# Side-chain swaps in a minibinder against a ribosomal-protein-alanine N-acetyltransferase

The target is a ribosomal-protein-alanine N-acetyltransferase from unclassified Nitrospirota.

Target sequence: MGKATGITIDFMKKEDLDQVMAIEQSSFSMPWSRNLFLSEFRSPSVSRLLVALVPDAPVRTIAGYLVFWLVAGEMHILNLATATGSRRLGIARRLVLAGLRHGYAKDARRAFLEVRVSNDPARKLYSSLGFTGTAVRRDYYDDPLEDAVLMTLEEGAFKSLVASLQEH

Starting binder sequence: MSEIEKVLEATRKKLGSDVPDWARLAIEDIRGAKGASPVDRIHLVKLFRIIIRILKRQFPDEDYSEFDELADKV

Modelled complex:
């Protein structure tokens, strides 16, 4: 079974930013500004912005997004969010897998991110993809003040994960 | 500034990307950030730390304390 009806992954367009900002503001106590999202569009050799699209919507409707950098053989996940609803972790997982596949095709061989130590759903998601916690960064986050876990996908696990993703 | 420029030039030669130019813009934004929101500054510091992590991997013998101090300012 190739593609079923469901969420598709596409590159973010500037016209998506109203919906992206709504999700961002509802998702984080310290949301990115619109200008910060716009700055990522100005660095296309490094920055990648993906969206998950709601299927069969009458207009282009954003269910989630992922922003990451590709630099020096490394992928750095910078922001991930999903709209509220029953399929949040499935959407987040599909966004991350699409980003990892794209990054690997662009010669990334390791991937990195930071998450709040209290963010158990995100940590479980990334662990299920082969990321492991490799460092703790004290007082990394504000509002509230909180440590971060640095999670890393090492080259062997990255290659194995991408190899397991067969194109239809 | 000469240490930063030396590190950025080595980065340009080694990484083969626009990371050094992006790093320069990020440094300028942080140093000149009057009116930047706290979130924008935190994000730029995070991106700067990613660049520094890469540089430390590639050039472990260089002094990165100035970069770390700059990244820690709000």
């Amino acid at each position: 079974m190739g593609k079923a009806t469901g969420i598709t992954i596409d590159f973010m367009k500037k016209e998506d930013l109203d919906q992206v900002m709504a999700i961002e503001q509802s998702s984080f106590s310290m949301p990115w500004s619109r200008n910060l999202f716009l700055s990522e569009f100005r660095s296309p050799s490094v920055s990648r912005l993906l969206v998950a699209l709601v299927p069969d919507a009458p207009v282009r409707t954003i269910a989630g997004y992922l922003v990451f950098w590709l630099v020096a053989g490394e992928m750095h996940i910078l922001n991930l969010a999903t709209a509220t609803g029953s399929r949040r972790l499935g959407i987040a997982r599909r966004l991350v897998l699409a980003g990892l596949r794209h990054g690997y095709a662009k010669d990334a061989r390791r991937a990195f991110l930071e998450v709040r130590v209290s963010n158990d759903p995100a940590r479980k998601l990334y662990s299920s993809l082969g990321f492991t916690g490799t460092a703790v960064r004290r007082d990394y986050y504000d509002d509230p003040l909180e440590d971060a876990v640095l999670m890393t996908l090492e080259e062997g696990a990255f290659k194995s994960l991408v190899a397991s993703l067969q194109e239809h | 500034m000469s240490e930063i420029e030396k590190v950025l030039e080595a980065t340009r030669k080694k990484l083969g990307s626009d990371v050094p130019d992006w790093a320069r813009l990020a440094i300028e934004d942080i140093r000149g950030a009057k009116g930047a929101s706290p979130v924008d500054r935190i994000h730029l510091v995070k991106l700067f730390r990613i660049i520094i992590r890469i540089l430390k991997r590639q050039f472990p013998d260089e002094d990165y304390s100035e970069f770390d101090e700059l990244a820690d300012k709000v």

All structures and outcomes here are computational predictions, with no laboratory measurement behind them.

## 1. R53Y and R57N

The predicted verdict on R53Y with R57N is an impaired binder, so the starting design remains the template, the best design so far. On binder helix 3, Arg53 grazes target His76, while Arg57 hydrogen-bonds to the Ala72 backbone and forms a salt bridge with Glu74, close to the like-charged Arg110. The variant cannot be placed reliably, and neither swap can be blamed alone.

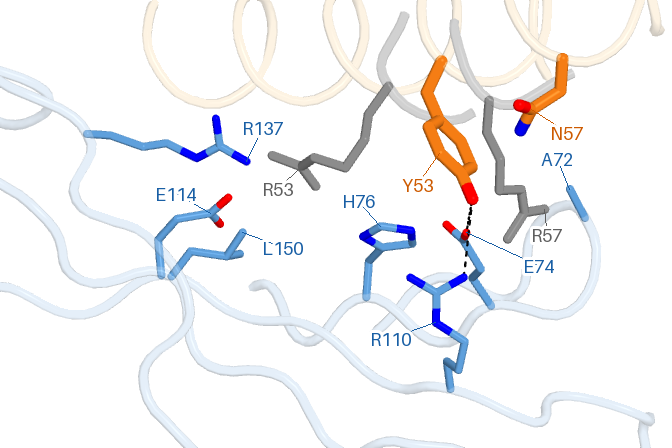
R53Y and R57N near target Ala72, Glu74, His76 and Arg110, with old side chains gray, new ones orange and target residues blue. In every panel, a dashed line is a polar contact in that particular model; some don't hold up in repeat predictions, and the text doesn't count them.

## 2. L15W and K46W

With L15W and K46W introduced, predicted affinity falls. Binder Leu15, on helix 1, has no persistent target contact, whereas Lys46, on helix 3, rests against target Leu78 and pairs with Glu114. No dependable binding mode emerges. Crowding at position 46 is plausible, although either tryptophan could contribute.

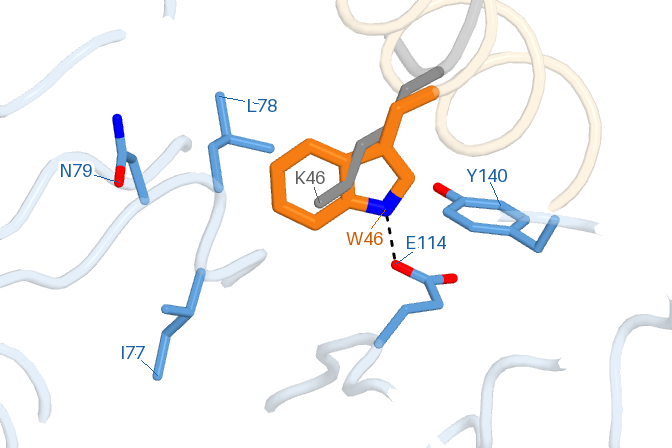
K46W beside target Leu78, Glu114 and Tyr140.

## 3. K46I

The modelled effect of K46I is to reduce binding. Isoleucine preserves hydrocarbon that might meet target Leu78, yet the binder's placement becomes uncertain. This single swap suggests that the site suits lysine's flexible reach and charged tip better than a branched, nonpolar group.

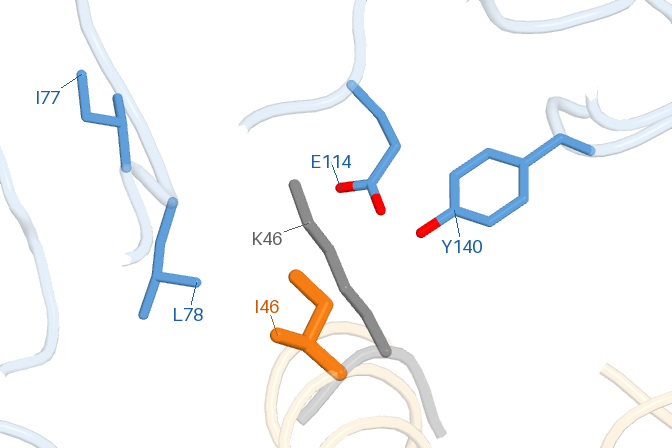
K46I laid onto the template's pose, near target Leu78, Glu114 and Tyr140.

## 4. I50F

The I50F variant is predicted to be a poorer binder. Ile50, on binder helix 3, lies against target His76, and with phenylalanine there is no convincing pose. Both side chains are hydrophobic, so the likely difficulty is the size and shape of the ring.

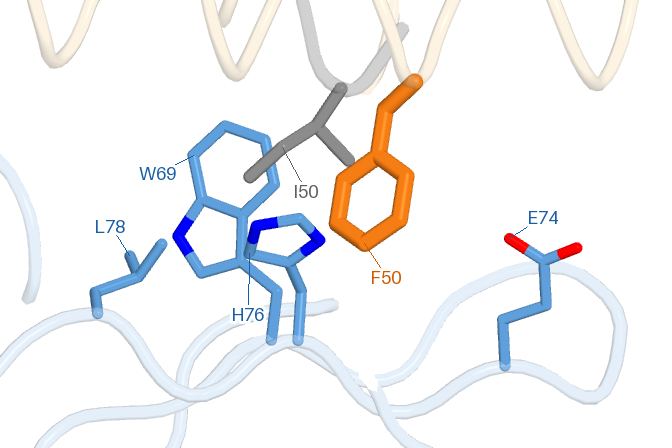
I50F among target Trp69, Glu74, His76 and Leu78.

## 5. D18V and R57A

With D18V and R57A in place, computed affinity holds about steady, and the template is retained. Binder position 18, on helix 2, makes no lasting contact in either form. Ala57 gives up the bonds to target Ala72 and Glu74 but also escapes the nearby positive charge of Arg110, and these effects may offset each other. Binder Val39 and His43 also lose their respective contacts with target Trp32 and Glu40.

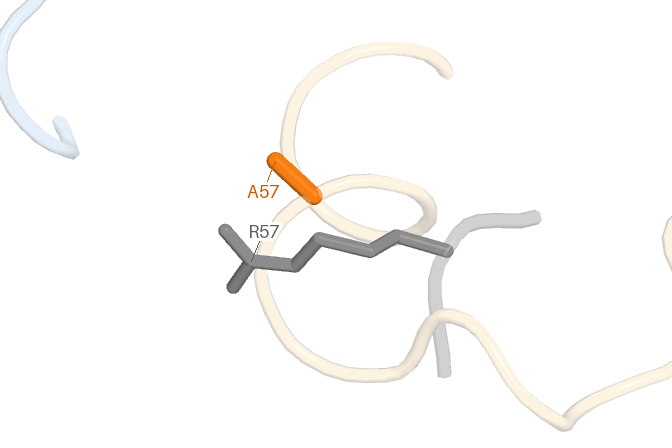
R57A, with the old binder laid onto the new pose and no target residue near enough to draw.

## 6. W22K

What W22K does is boost predicted binding greatly, and this variant becomes the template. Trp22, on binder helix 2, has no stable partner. Lys22 forms a salt bridge with target Glu40, hydrogen-bonds to Ser43 and leans on Trp69. Lysine appears well matched here, offering an amine to the polar groups and a hydrocarbon stem to the ring.

The binder also shifts, bringing its Asp18 against target Ser43, Val46 and the Ser45 backbone. The gain comes despite binder Val39 leaving target Trp32, His43 losing its hydrogen bond to Glu40, and Lys46 losing its salt bridge to Glu114.

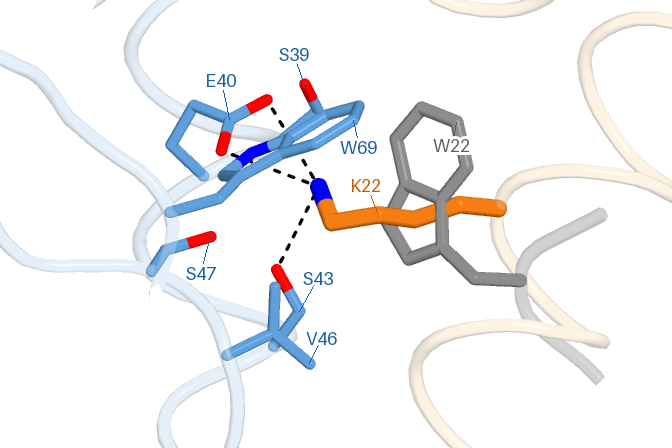
W22K near target Glu40, Ser43, Val46 and Trp69.

## 7. R53D

The computed verdict on R53D is a roughly equivalent binder, and the swap is not kept. In the new template, binder Arg53 sits near the like-charged target Arg137. Aspartate turns that encounter into a salt bridge, but without evident benefit, perhaps because pairing the charges costs favorable interactions with water.

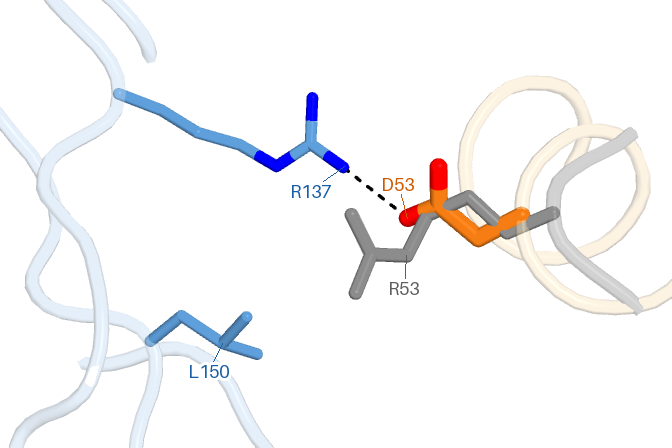
R53D beside target Arg137 and Leu150.

## 8. L47V and I50A

With L47V and I50A introduced, expected affinity falls sharply. On binder helix 3, Leu47 presses against target Trp69 and Leu78, and Ile50 against Trp69 and His76. The variant has no reliable pose. Shortening both side chains probably hollows out the hydrophobic center of the interface, though their shares in the loss cannot be separated.

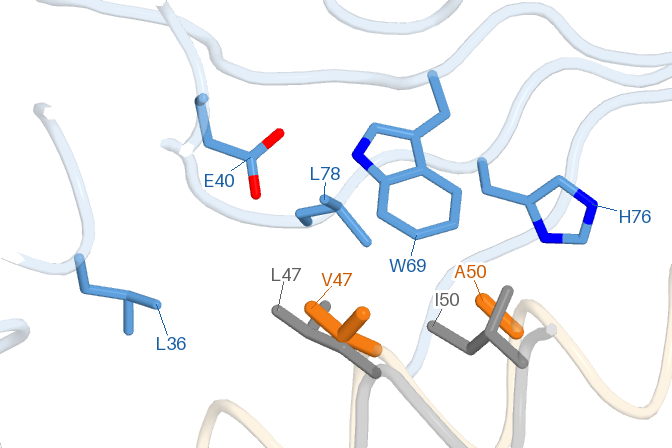
L47V and I50A facing target Leu36, Trp69, His76 and Leu78.

## 9. K22Y

The effect of K22Y is a large reduction in modelled binding. Binder Tyr22 still touches target Trp69 but lacks lysine's salt bridge to Glu40 and hydrogen bond to Ser43. Binder His43 also loses its packing against target Met30. Contact with Trp69 thus seems insufficient, which points to the charged amine as lysine's main contribution.

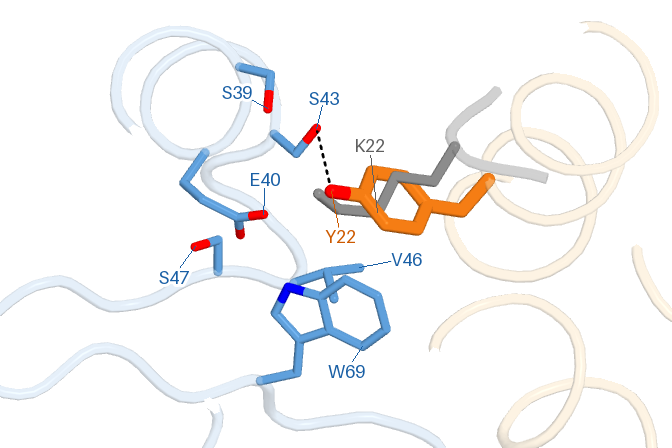
K22Y near target Glu40, Ser43 and Trp69.

## 10. H43E and R53N

The variant carrying H43E and R53N is predicted to be an impaired binder. His43, on binder helix 3, nestles among target Met30, Trp32 and Leu36 and hydrogen-bonds to the Met30 backbone. Glu43 keeps only Trp32 and Leu36, while Asn53 just brushes target Arg137. Elsewhere, binder Asp18 loses contacts with target Ser43 and Ser45, although binder Lys46 gains a bond to the Tyr140 backbone. Since position 53 tolerates aspartate, H43E is the likelier cause, but it is not isolated.

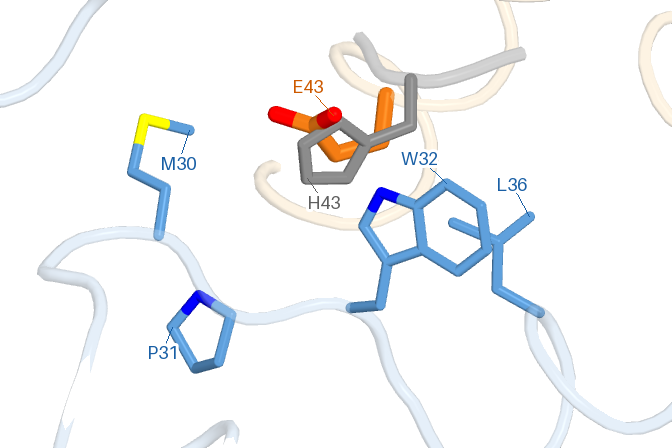
H43E among target Met30, Pro31, Trp32 and Leu36.

## 11. D40M

With D40M in place, predicted affinity drops steeply. Asp40, on binder helix 3, hydrogen-bonds to target Ser33, whereas methionine settles against Leu36. Binder Val39 and Ile42 gain packing, but His43 loses its hold on target Met30. The short polar side chain may keep this end of the helix in register, a role that extra hydrophobic contact does not seem to replace.

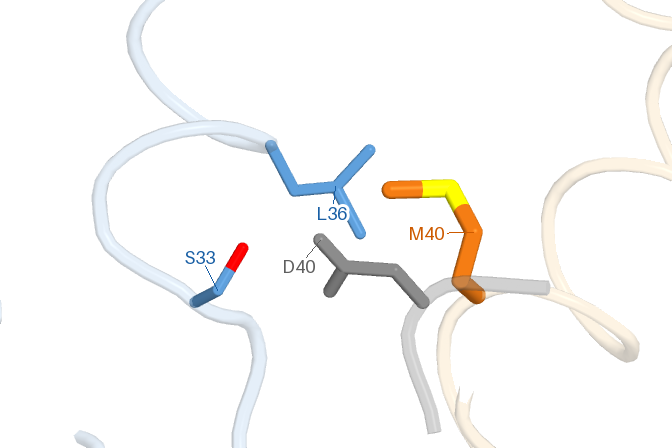
D40M beside target Ser33 and Leu36.

## 12. R53L

R53L leaves computed binding essentially as it is, and the template stands. Leucine removes the positive charge near target Arg137 and scarcely reaches that residue, while binder Lys22 adds packing against target Ser43 and Val46. With positive, negative and aliphatic side chains faring alike, position 53 appears to contribute little.

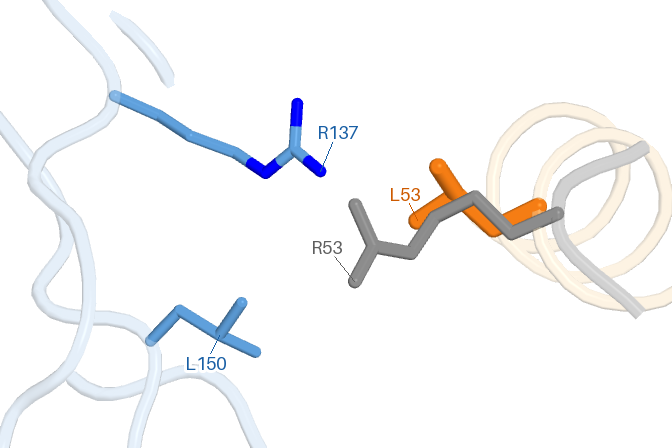
R53L beside target Arg137 and Leu150.

## 13. K22Q and H43N

The predicted verdict on K22Q with H43N is a severely impaired binder. Binder Gln22 retains none of lysine's contacts with target Glu40, Ser43 and Trp69. Binder Asn43 stays on target Trp32 and Leu36 but loses Met30, and Asp18 loses its contacts with Val46 and the Ser45 backbone. The missing charge and the missing ring could each matter, as earlier variants at these positions suggest.

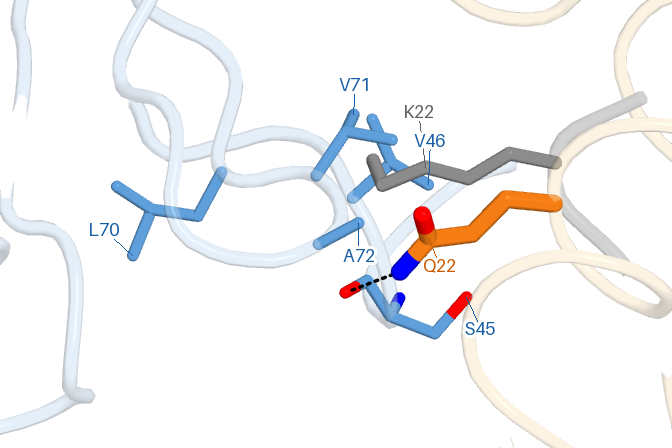
K22Q, with the old binder laid onto the new pose, near target Ser45, Val46 and Val71.

## 14. I54N

With I54N introduced, modelled affinity falls a long way. Ile54, on binder helix 3, lies against target Val71 and His76, and the asparagine variant cannot be positioned with confidence. An amide presumably suits this largely nonpolar contact poorly, since it would shed water without finding good replacement partners.

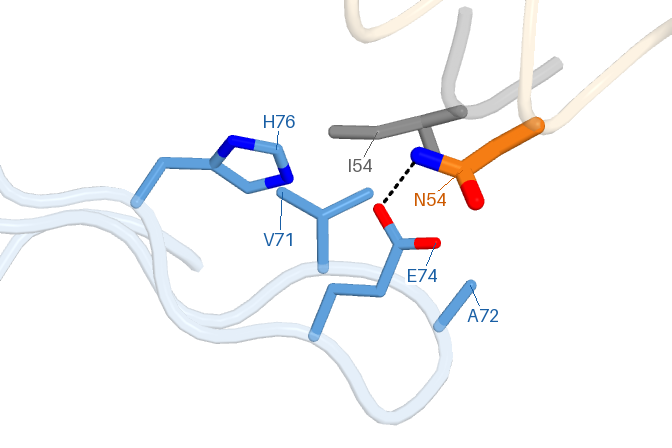
I54N near target Val71, Ala72, Glu74 and His76.

## 15. V19H

What V19H does is greatly reduce expected binding. Val19, on binder helix 2, touches target Val71, whereas histidine finds no steady partner. The binder moves, its Asp18 losing target Ser43 and Ser45, while its Arg12 reaches Glu40 and Ser43 and its Leu15 meets Val71. The larger, more polar ring probably cannot occupy valine's place, and the new contacts do not compensate.

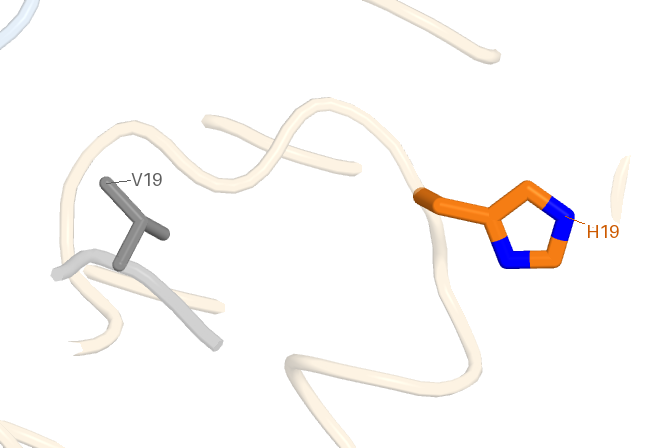
V19H, with the old binder laid onto the new pose and no target residue within drawing range.

## 16. P38K and I54V

The variant with P38K and I54V is predicted to be an improved binder, and it becomes the template. Binder position 38, on helix 3, has no persistent target contact before or after, and Val54 keeps isoleucine's partners, target Val71 and His76. These local contacts do not explain the gain, and neither swap can be credited alone. On helix 2, binder Asp29 gains a salt bridge with target Arg42, and Lys22 takes over from Asp18 in packing against target Ser43 and Val46.

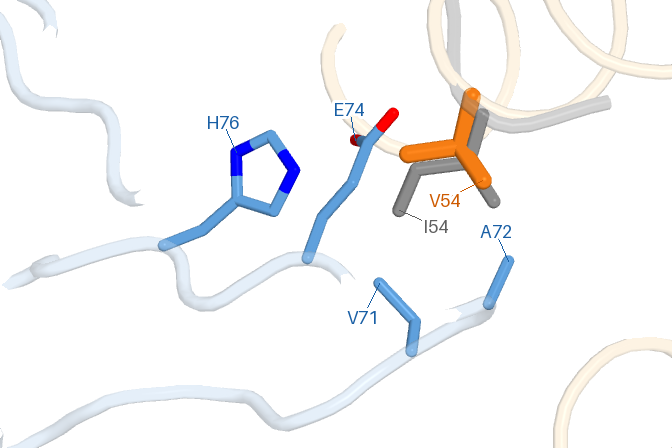
I54V near target Val71, Ala72, Glu74 and His76.

## 17. V54I and R57E

With V54I and R57E introduced, predicted affinity falls sharply, and neither swap is kept. Binder Ile54 meets target Val71 and His76 just as valine does. At position 57 the charge relationships reverse: arginine pairs with target Glu74 and lies near Arg110, while glutamate pairs with Arg110 and lies near Glu74. Binder Arg53 also loses its packing on target Arg137. Repulsion from Glu74 may outweigh the new salt bridge, although the return to isoleucine could contribute.

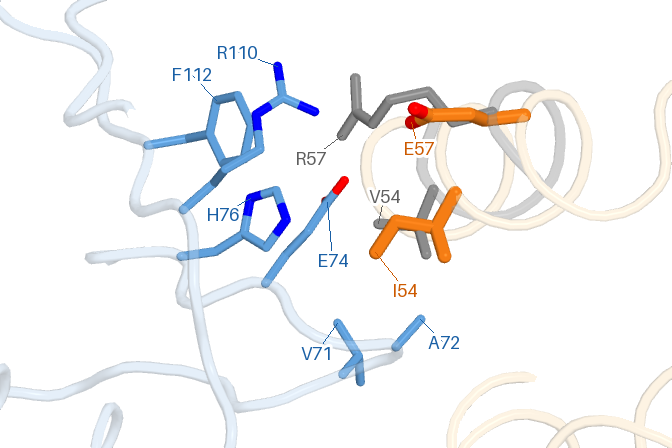
V54I and R57E near target Val71, Glu74, His76 and Arg110.

## The final design and what the target favors

The best design overall carries W22K, P38K and I54V. It is predicted to bind far better than the starting design, with a confidently modelled interface.

Final binder sequence: MSEIEKVLEATRKKLGSDVPDKARLAIEDIRGAKGASKVDRIHLVKLFRIIIRVLKRQFPDEDYSEFDELADKV

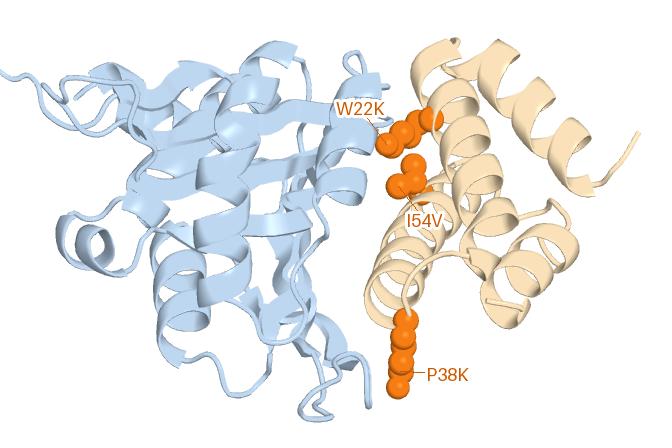
The whole final complex, with the target pale blue, the binder pale orange and the side chains that differ from the start as orange spheres.

The predictions favor a binder that brings helices 2 and 3 to the target with an aliphatic center. Binder Leu47 and Ile50 cover the target surface around Trp69, His76 and Leu78, while binder Val19 and Val54 meet target Val71. Moderately sized hydrophobic side chains appear to suit these sites. The changes to avoid are a ring at 19 or 50, a polar amide at 54, and shortening 47 and 50 together.

Around this center, the predictions favor particular polar groups. The clearest is lysine at binder position 22, which reaches target Glu40, Ser43 and Trp69 and does far better than tryptophan or tyrosine. Also favored are binder Asp40 for target Ser33, binder His43 for the Met30 backbone, and binder Lys46, which finally lies against target Tyr140. Hydrophobic replacements at 40 and 46 fare poorly, while the case for His43 rests on paired swaps.

Binder position 53 accepts varied chemistry, and adding a salt bridge there brings no predicted benefit. Position 57 is less certain, since it changes only alongside other residues: alanine appears tolerable in the starting design, but the predictions lean toward keeping arginine and avoiding a negative charge beside target Glu74.